The starting design is an 84-residue minibinder that lies along an exposed strand of the bacterial RNA-binding protein Hfq. All structures and binding effects described here are computed, and none has been tested by experiment.

Target sequence: MIANHNIQDQALENFKAEKTEITVFFLNGFQMKGVIEDFDKYVISLVSQGKHHLIYKHAISTFTVEDEATEAEATVASEE

Starting design: GKYVYFNLPFSYKGKKFFIFSDPEYYPYYENGNRVRKRGNYYDIILYVYGRPFEFTIEAKSDKEAALKAIEALKKALDEYEAQQ

A model of the two together, with the target as the first chain:
């Protein structure tokens, strides 16, 4: 049951570890591009244009990453 | 019905999307992503571009429902972007 939170946290942990630039889309349509500095159960610290932003996970609609050349889908779907 | 956690990673038009719903958030934050399971039916609301996309999906498992939701969302996004 709780394993689904581990899947989300694994994606965030990978973004943090690899310093992947992501785009965060908020529920109201606003967006912010940056790199995850840290996160916990409820909050993500995102660095955007050299400034630290504290973002509540419940305010996020989506986050996106530009695809690598040809293998993005295979990499993301590794857990089932 | 019961609210369930969904994690929806998928690729669409050159970007990887990561959309999730968390039951811990929904009862307290009415305007968020949410998935409600009713037997073999899933009532799903997902926000993209600041607007909700809604689906009702019949599936025999949460995993099947998630896969169907991804395809339904991609189709809805195609239609939405064609109108822009």
């Amino acid at each position: 049951m709780i394993a689904n939170h581990n899947i989300q946290d694994q994606a965030l942990e990978n973004f943090k570890a690899e310093k992947t630039e992501i785009t965060v889309f908020f529920l109201n349509g606003f967006q912010m591009k940056g790199v995850i500095e840290d996160f916990d159960k409820y909050v993500i610290s995102l660095v955007s244009q050299g400034k630290h932003h504290l973002i509540y996970k419940h305010a996020i609609s989506t986050f996106t990453v530009e695809d690598e050349a040809t293998e993005a889908e295979a990499t993301v779907a590794s857990e089932e | 019905g019961k609210y369930v956690y969904f994690n929806l990673p998928f690729s669409y038009k050159g970007k990887k999307f990561f959309i999730f719903s968390d039951p811990e958030y929904y009862p307290y934050y009415e305007n968020g992503n949410r998935v409600r399971k009713r037997g073999n039916y899933y009532d799903i609301i997902l926000y993209v571009y600041g607007r909700p996309f809604e689906f009702t999906i019949e599936a025999k498992s949460d995993k099947e429902a998630a896969l169907k939701a991804i395809e339904a969302l991609k189709k809805a996004l195609d239609e939405y972007e064609a109108q822009q």

The binder's second strand and the preceding loop form backbone hydrogen bonds with Hfq, joining binder G14, K16 and F18 to target D67, V65 and F63. Binder F18 and F20 also rest against target F63. From the binder's first helix, E24 forms a salt bridge with target K41, while Y25 lies against target Y42 and K57. Each variant is compared with its parent, the best design so far.

## Variant 1

With F10H in the binder's first strand, predicted affinity decreases. The phenylalanine only grazes target E73, yet the histidine variant cannot be placed reliably on Hfq. A more polar ring may disturb the binder's own packing, and F10 stays.

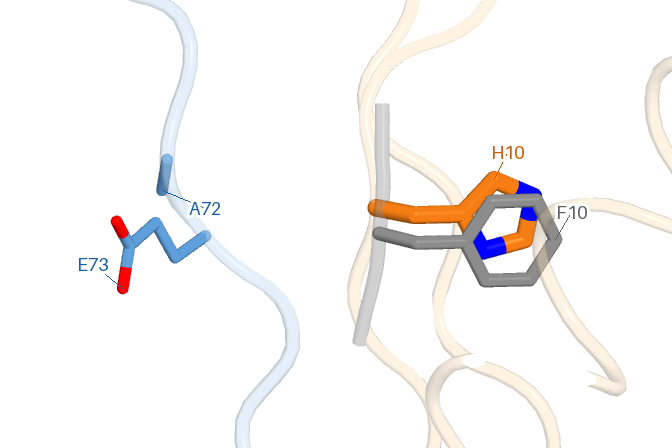
F10H beside target A72 and E73, with the old side chain gray, the new one orange and target residues blue. Here and below, any dashes link polar atoms that lie close in one sampled model; the discussion ignores those that don't recur across predictions.

## Variant 2

The N33L variant is predicted to be a weaker binder than its parent. In a binder loop, N33 hydrogen-bonds to the backbone of target S61. Leucine's side chain cannot make that bond, which may be why no dependable binding arrangement emerges.

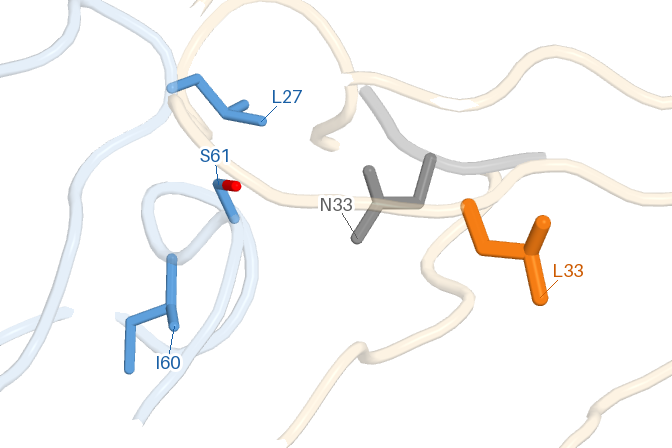
N33L overlaid on the parent's pose, near target L27, I60 and S61.

## Variant 3

Following P9V, the design is expected to bind much more strongly. Proline in the first strand has no lasting target contact, whereas valine forms a backbone hydrogen bond with target E73. The binder shifts, its Y5 pairing with target A77 and its F6 meeting target V76. Valine favors strands and supplies the backbone NH that proline lacks, plausibly opening this edge to Hfq's tail. This variant becomes the parent.

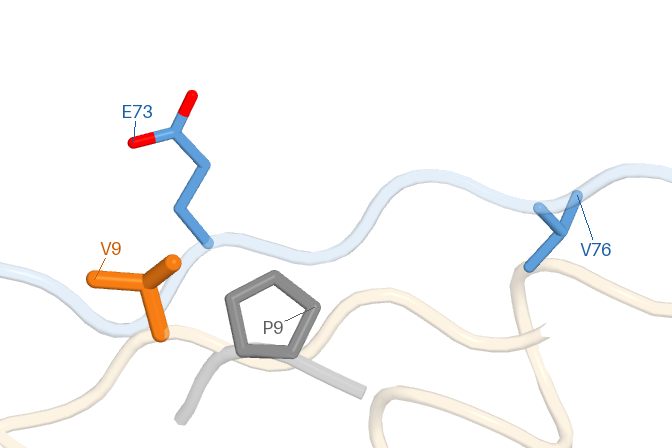
P9V with target E73 and V76.

## Variant 4

Together, V4G, S11L and F17M sharply reduce modeled target engagement. Glycine gives up the binder loop's contact with target S78, and leucine loses the first-strand serine's hydrogen bonds to target D67 and T70. Methionine still lies against target T64. Lost bonds and a more flexible backbone could both contribute, but their effects cannot be separated.

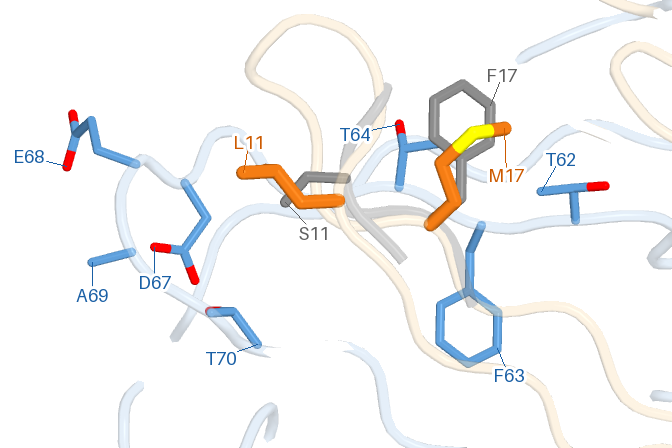
S11L and F17M near target T64, D67 and T70.

## Variant 5

With K15S, E24L and Y49L on the binder, predicted affinity falls. The short serine gives up the second-strand lysine's packing against target T64 and E66. Binder L24 touches target K41 but cannot form the salt bridge, while binder L49 keeps the loop's contact with target F25. Poorer charge pairing is one possible cause.

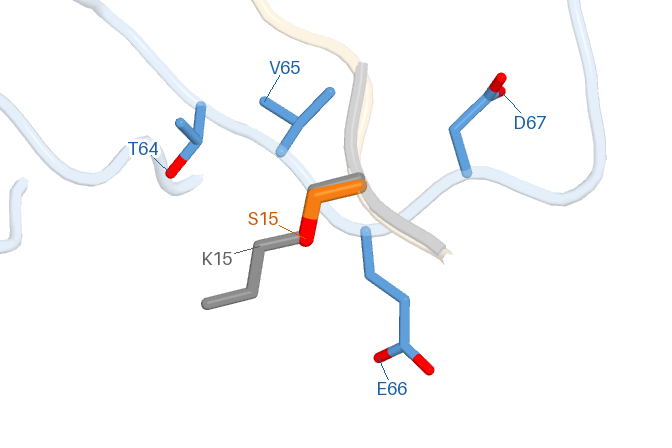
K15S alongside target T64 through D67.

## Variant 6

The variant combining K15Q, Y25I and K63F is predicted to be by far the weaker binder. In the parent, K15 lies against target T64 and E66, and K63 against target A74. Binder Y25 meets target Y42 and hydrogen-bonds to the backbone of target K41, which an isoleucine side chain cannot do. The variant's placement is too uncertain to show which loss matters.

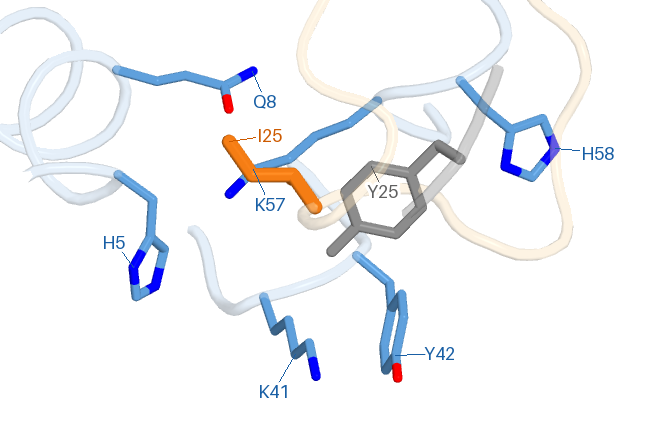
Y25I overlaid on the parent's pose, near target K41, Y42, K57 and H58.

## Variant 7

Following Y49E, the design is expected to bind more strongly. Glutamate preserves this loop position's packing against target F25 and adds backbone hydrogen bonds to target S61 and T62. Nearby, binder Y47 gains a backbone bond to target T62, and binder G50 one to target S61. The benefit seems to come from a better-seated loop, since no salt bridge appears. E49 is carried forward.

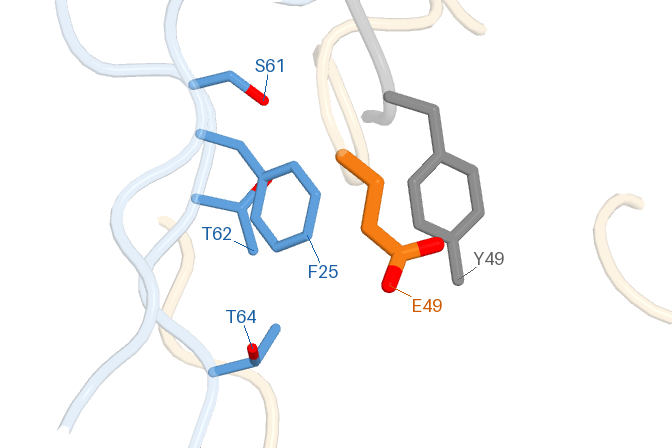
Y49E with target F25, S61, T62 and T64.

## Variant 8

The modeled effect of E30Y is reduced engagement. The loop glutamate has no persistent partner on Hfq, and tyrosine reaches target H58. However, binder Y5 leaves target N4, and binder Y25 loses its hydrogen bond to target K41. The new contact apparently does not repay these losses.

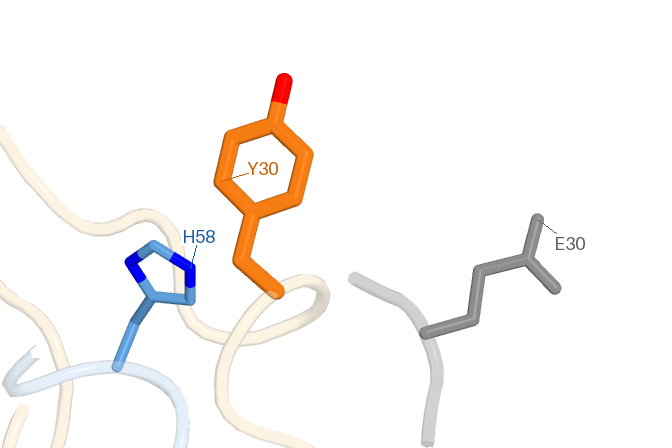
E30Y near target H58, with the parent overlaid on the variant's pose.

## Variant 9

With F17Y, Y29A and L67K, predicted affinity increases. In the second strand, Y17 keeps the contact with target T64 but not T62. Loop residue A29 only brushes target H58, where tyrosine had packed, and K67 in the binder's second helix gives up a faint contact with target A74. Binder N7 gains a hydrogen bond to the backbone of target N4, which may help. No single mutation can be credited, and all three pass into the new parent.

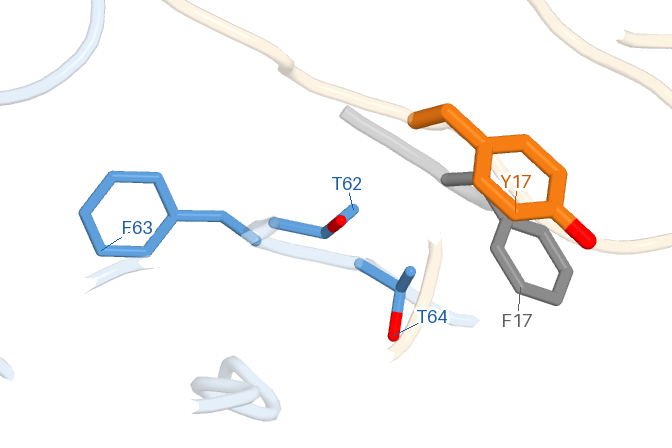
F17Y beside target T62, F63 and T64.

## Variant 10

Built from this parent, Y28G is the weaker binder by prediction. Glycine removes the ring that rests on target H58 and may loosen the binder's first helix. Binder Y5 and N7 also lose contacts with target N4 and H5, although N7 finds a hydrogen bond to target T75.

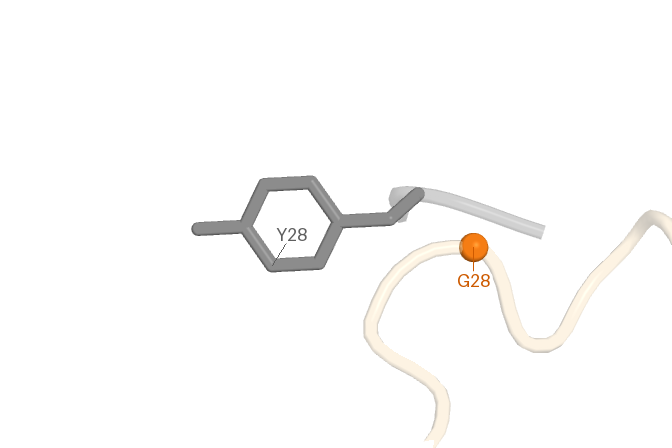
Y28G, with the parent overlaid on the variant's pose.

## Variant 11

Following I19T, the design is expected to bind more weakly. The second-strand isoleucine only skims target S61 and T62, whereas threonine packs against target T62 and makes a backbone hydrogen bond to target Q8. Other contacts form with target I60 and T62, while binder Y47 loses its bond to the latter. These mostly added contacts do not readily explain the decline.

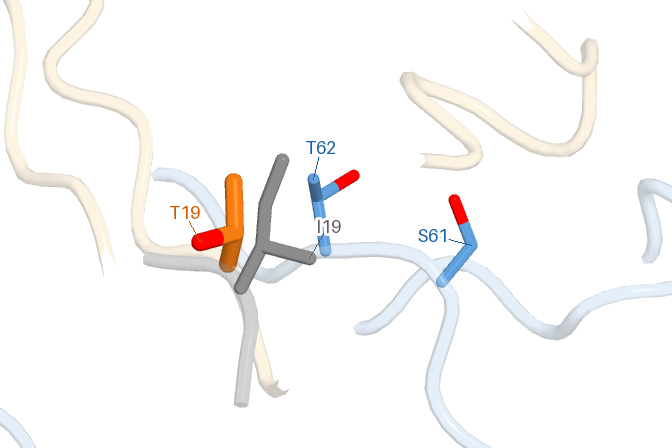
I19T with target S61 and T62.

## Variant 12

Together, S11A, K16A and Y47I greatly reduce modeled engagement. Binder A16 and I47 preserve their predecessors' contacts, but A11 cannot hydrogen-bond to target D67 as serine does. Binder Y5 also leaves target H5, and binder N7 loses its bond to target N4. These losses may contribute, as may alanine's weak preference for strands.

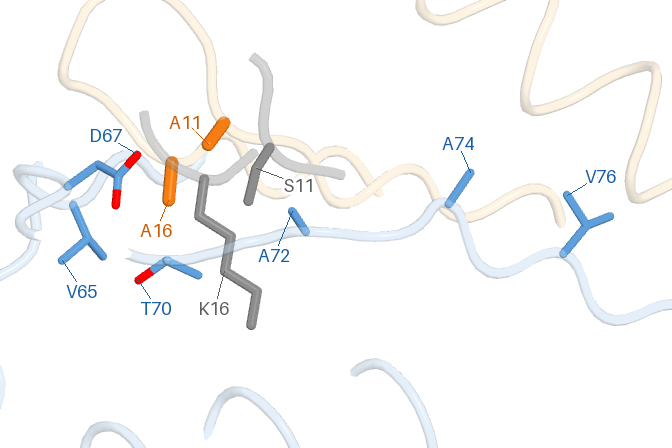
K16A and S11A near target V65, D67, T70 and A72.

## Variant 13

With E30Y on the current parent, predicted affinity drops steeply. Tyrosine again replaces an unengaged glutamate, but now hardly reaches target H58. Binder N31 gains contacts with target H58 and I60, while binder Y5 and N7 lose theirs with target N4 and H5. As before, a local gain appears to unsettle distant parts of the interface.

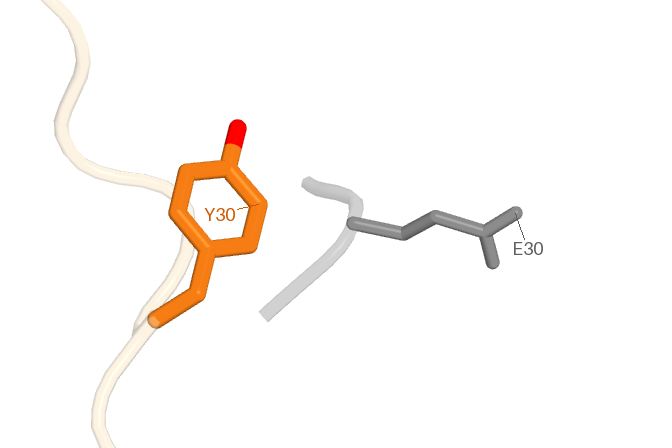
E30Y, with the parent overlaid on the variant's pose.

## Variant 14

The variant carrying F6L, S21N and E30Y is predicted to be a much weaker binder. None of the replaced residues holds a steady target contact. Binder L6 now grazes target T75 and V76, N21 remains unengaged, and Y30 brushes target H58. The contacts of binder Y5 with target H5 and binder N7 with target N4 disappear, as with E30Y alone, so that mutation may be enough to explain the result.

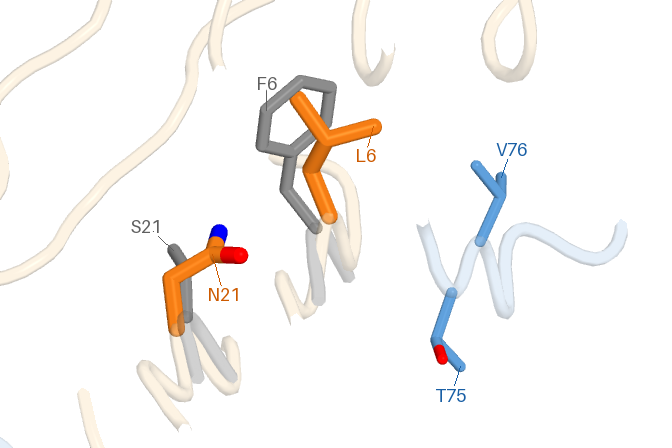
F6L and S21N with target T75 and V76, the parent overlaid on the variant's pose.

## Variant 15

Following S11W, K16L and F20Y, the design is expected to bind far more weakly. Binder L16 keeps the backbone bond to target V65, and binder Y20 still meets target Q8 and F63. Tryptophan loses serine's bond to target D67, and the binder shifts, releasing target N4. Bulk at a small polar site is a plausible cause, though it is not tested alone.

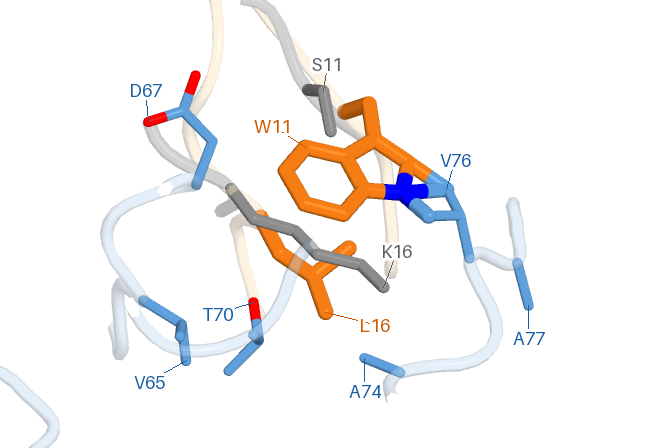
K16L and S11W near target V65, D67 and T70.

## Variant 16

The modeled effect of I57V is reduced engagement. Neither residue, in the binder's fifth strand, makes sustained contact with Hfq, so the interface offers no explanation. The smaller side chain may support the binder's fold less well.

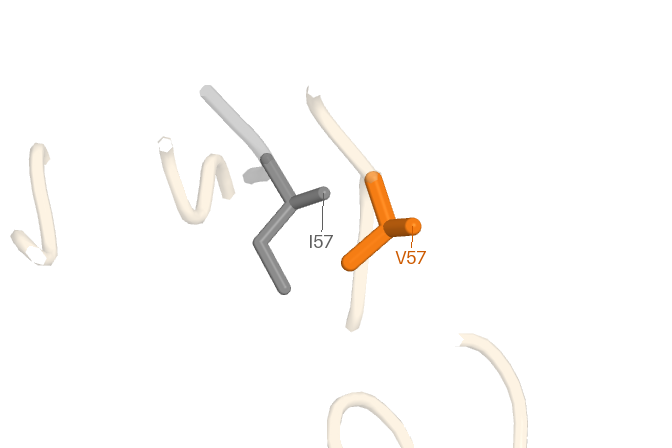
I57V in the binder.

## The final design

The best design is variant 9, which carries P9V, F17Y, Y29A, Y49E and L67K. It is predicted to bind far better than the starting design, through a confidently modeled interface.

Final sequence: GKYVYFNLVFSYKGKKYFIFSDPEYYPYAENGNRVRKRGNYYDIILYVEGRPFEFTIEAKSDKEAAKKAIEALKKALDEYEAQQ

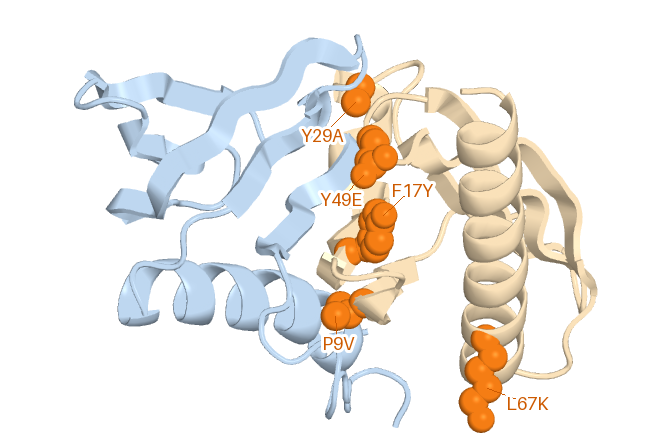
The final complex, with Hfq pale blue, the binder pale orange and side chains that differ from the start as orange spheres.

The predictions favor a binder that satisfies Hfq's S61 to D67 segment with backbone hydrogen bonds, here from binder G14, K16, F18, Y47, E49 and G50. Aromatic side chains flank these bonds: binder F18 and F20 against target F63, Y25 against target Y42, and Y28 against target H58. Small polar residues suit binder positions 7, 11 and 33, where they bond to target N4, D67 and S61, and an acidic residue at 24 complements target K41.

The individually supported gains are valine over proline at binder position 9 and glutamate over tyrosine at 49. Both appear to act through the backbone, although the tail pairing first seen with V9 is not among the final design's steady contacts. The predictions disfavor tyrosine at binder position 30, glycine at 28, and hydrophobic replacements for hydrogen-bonding side chains, the last judged mostly from combined mutations. They also favor keeping binder Y5 and N7 against Hfq's N-terminal helix, and retaining binder F10, I19 and I57 even though these touch the target little or not at all.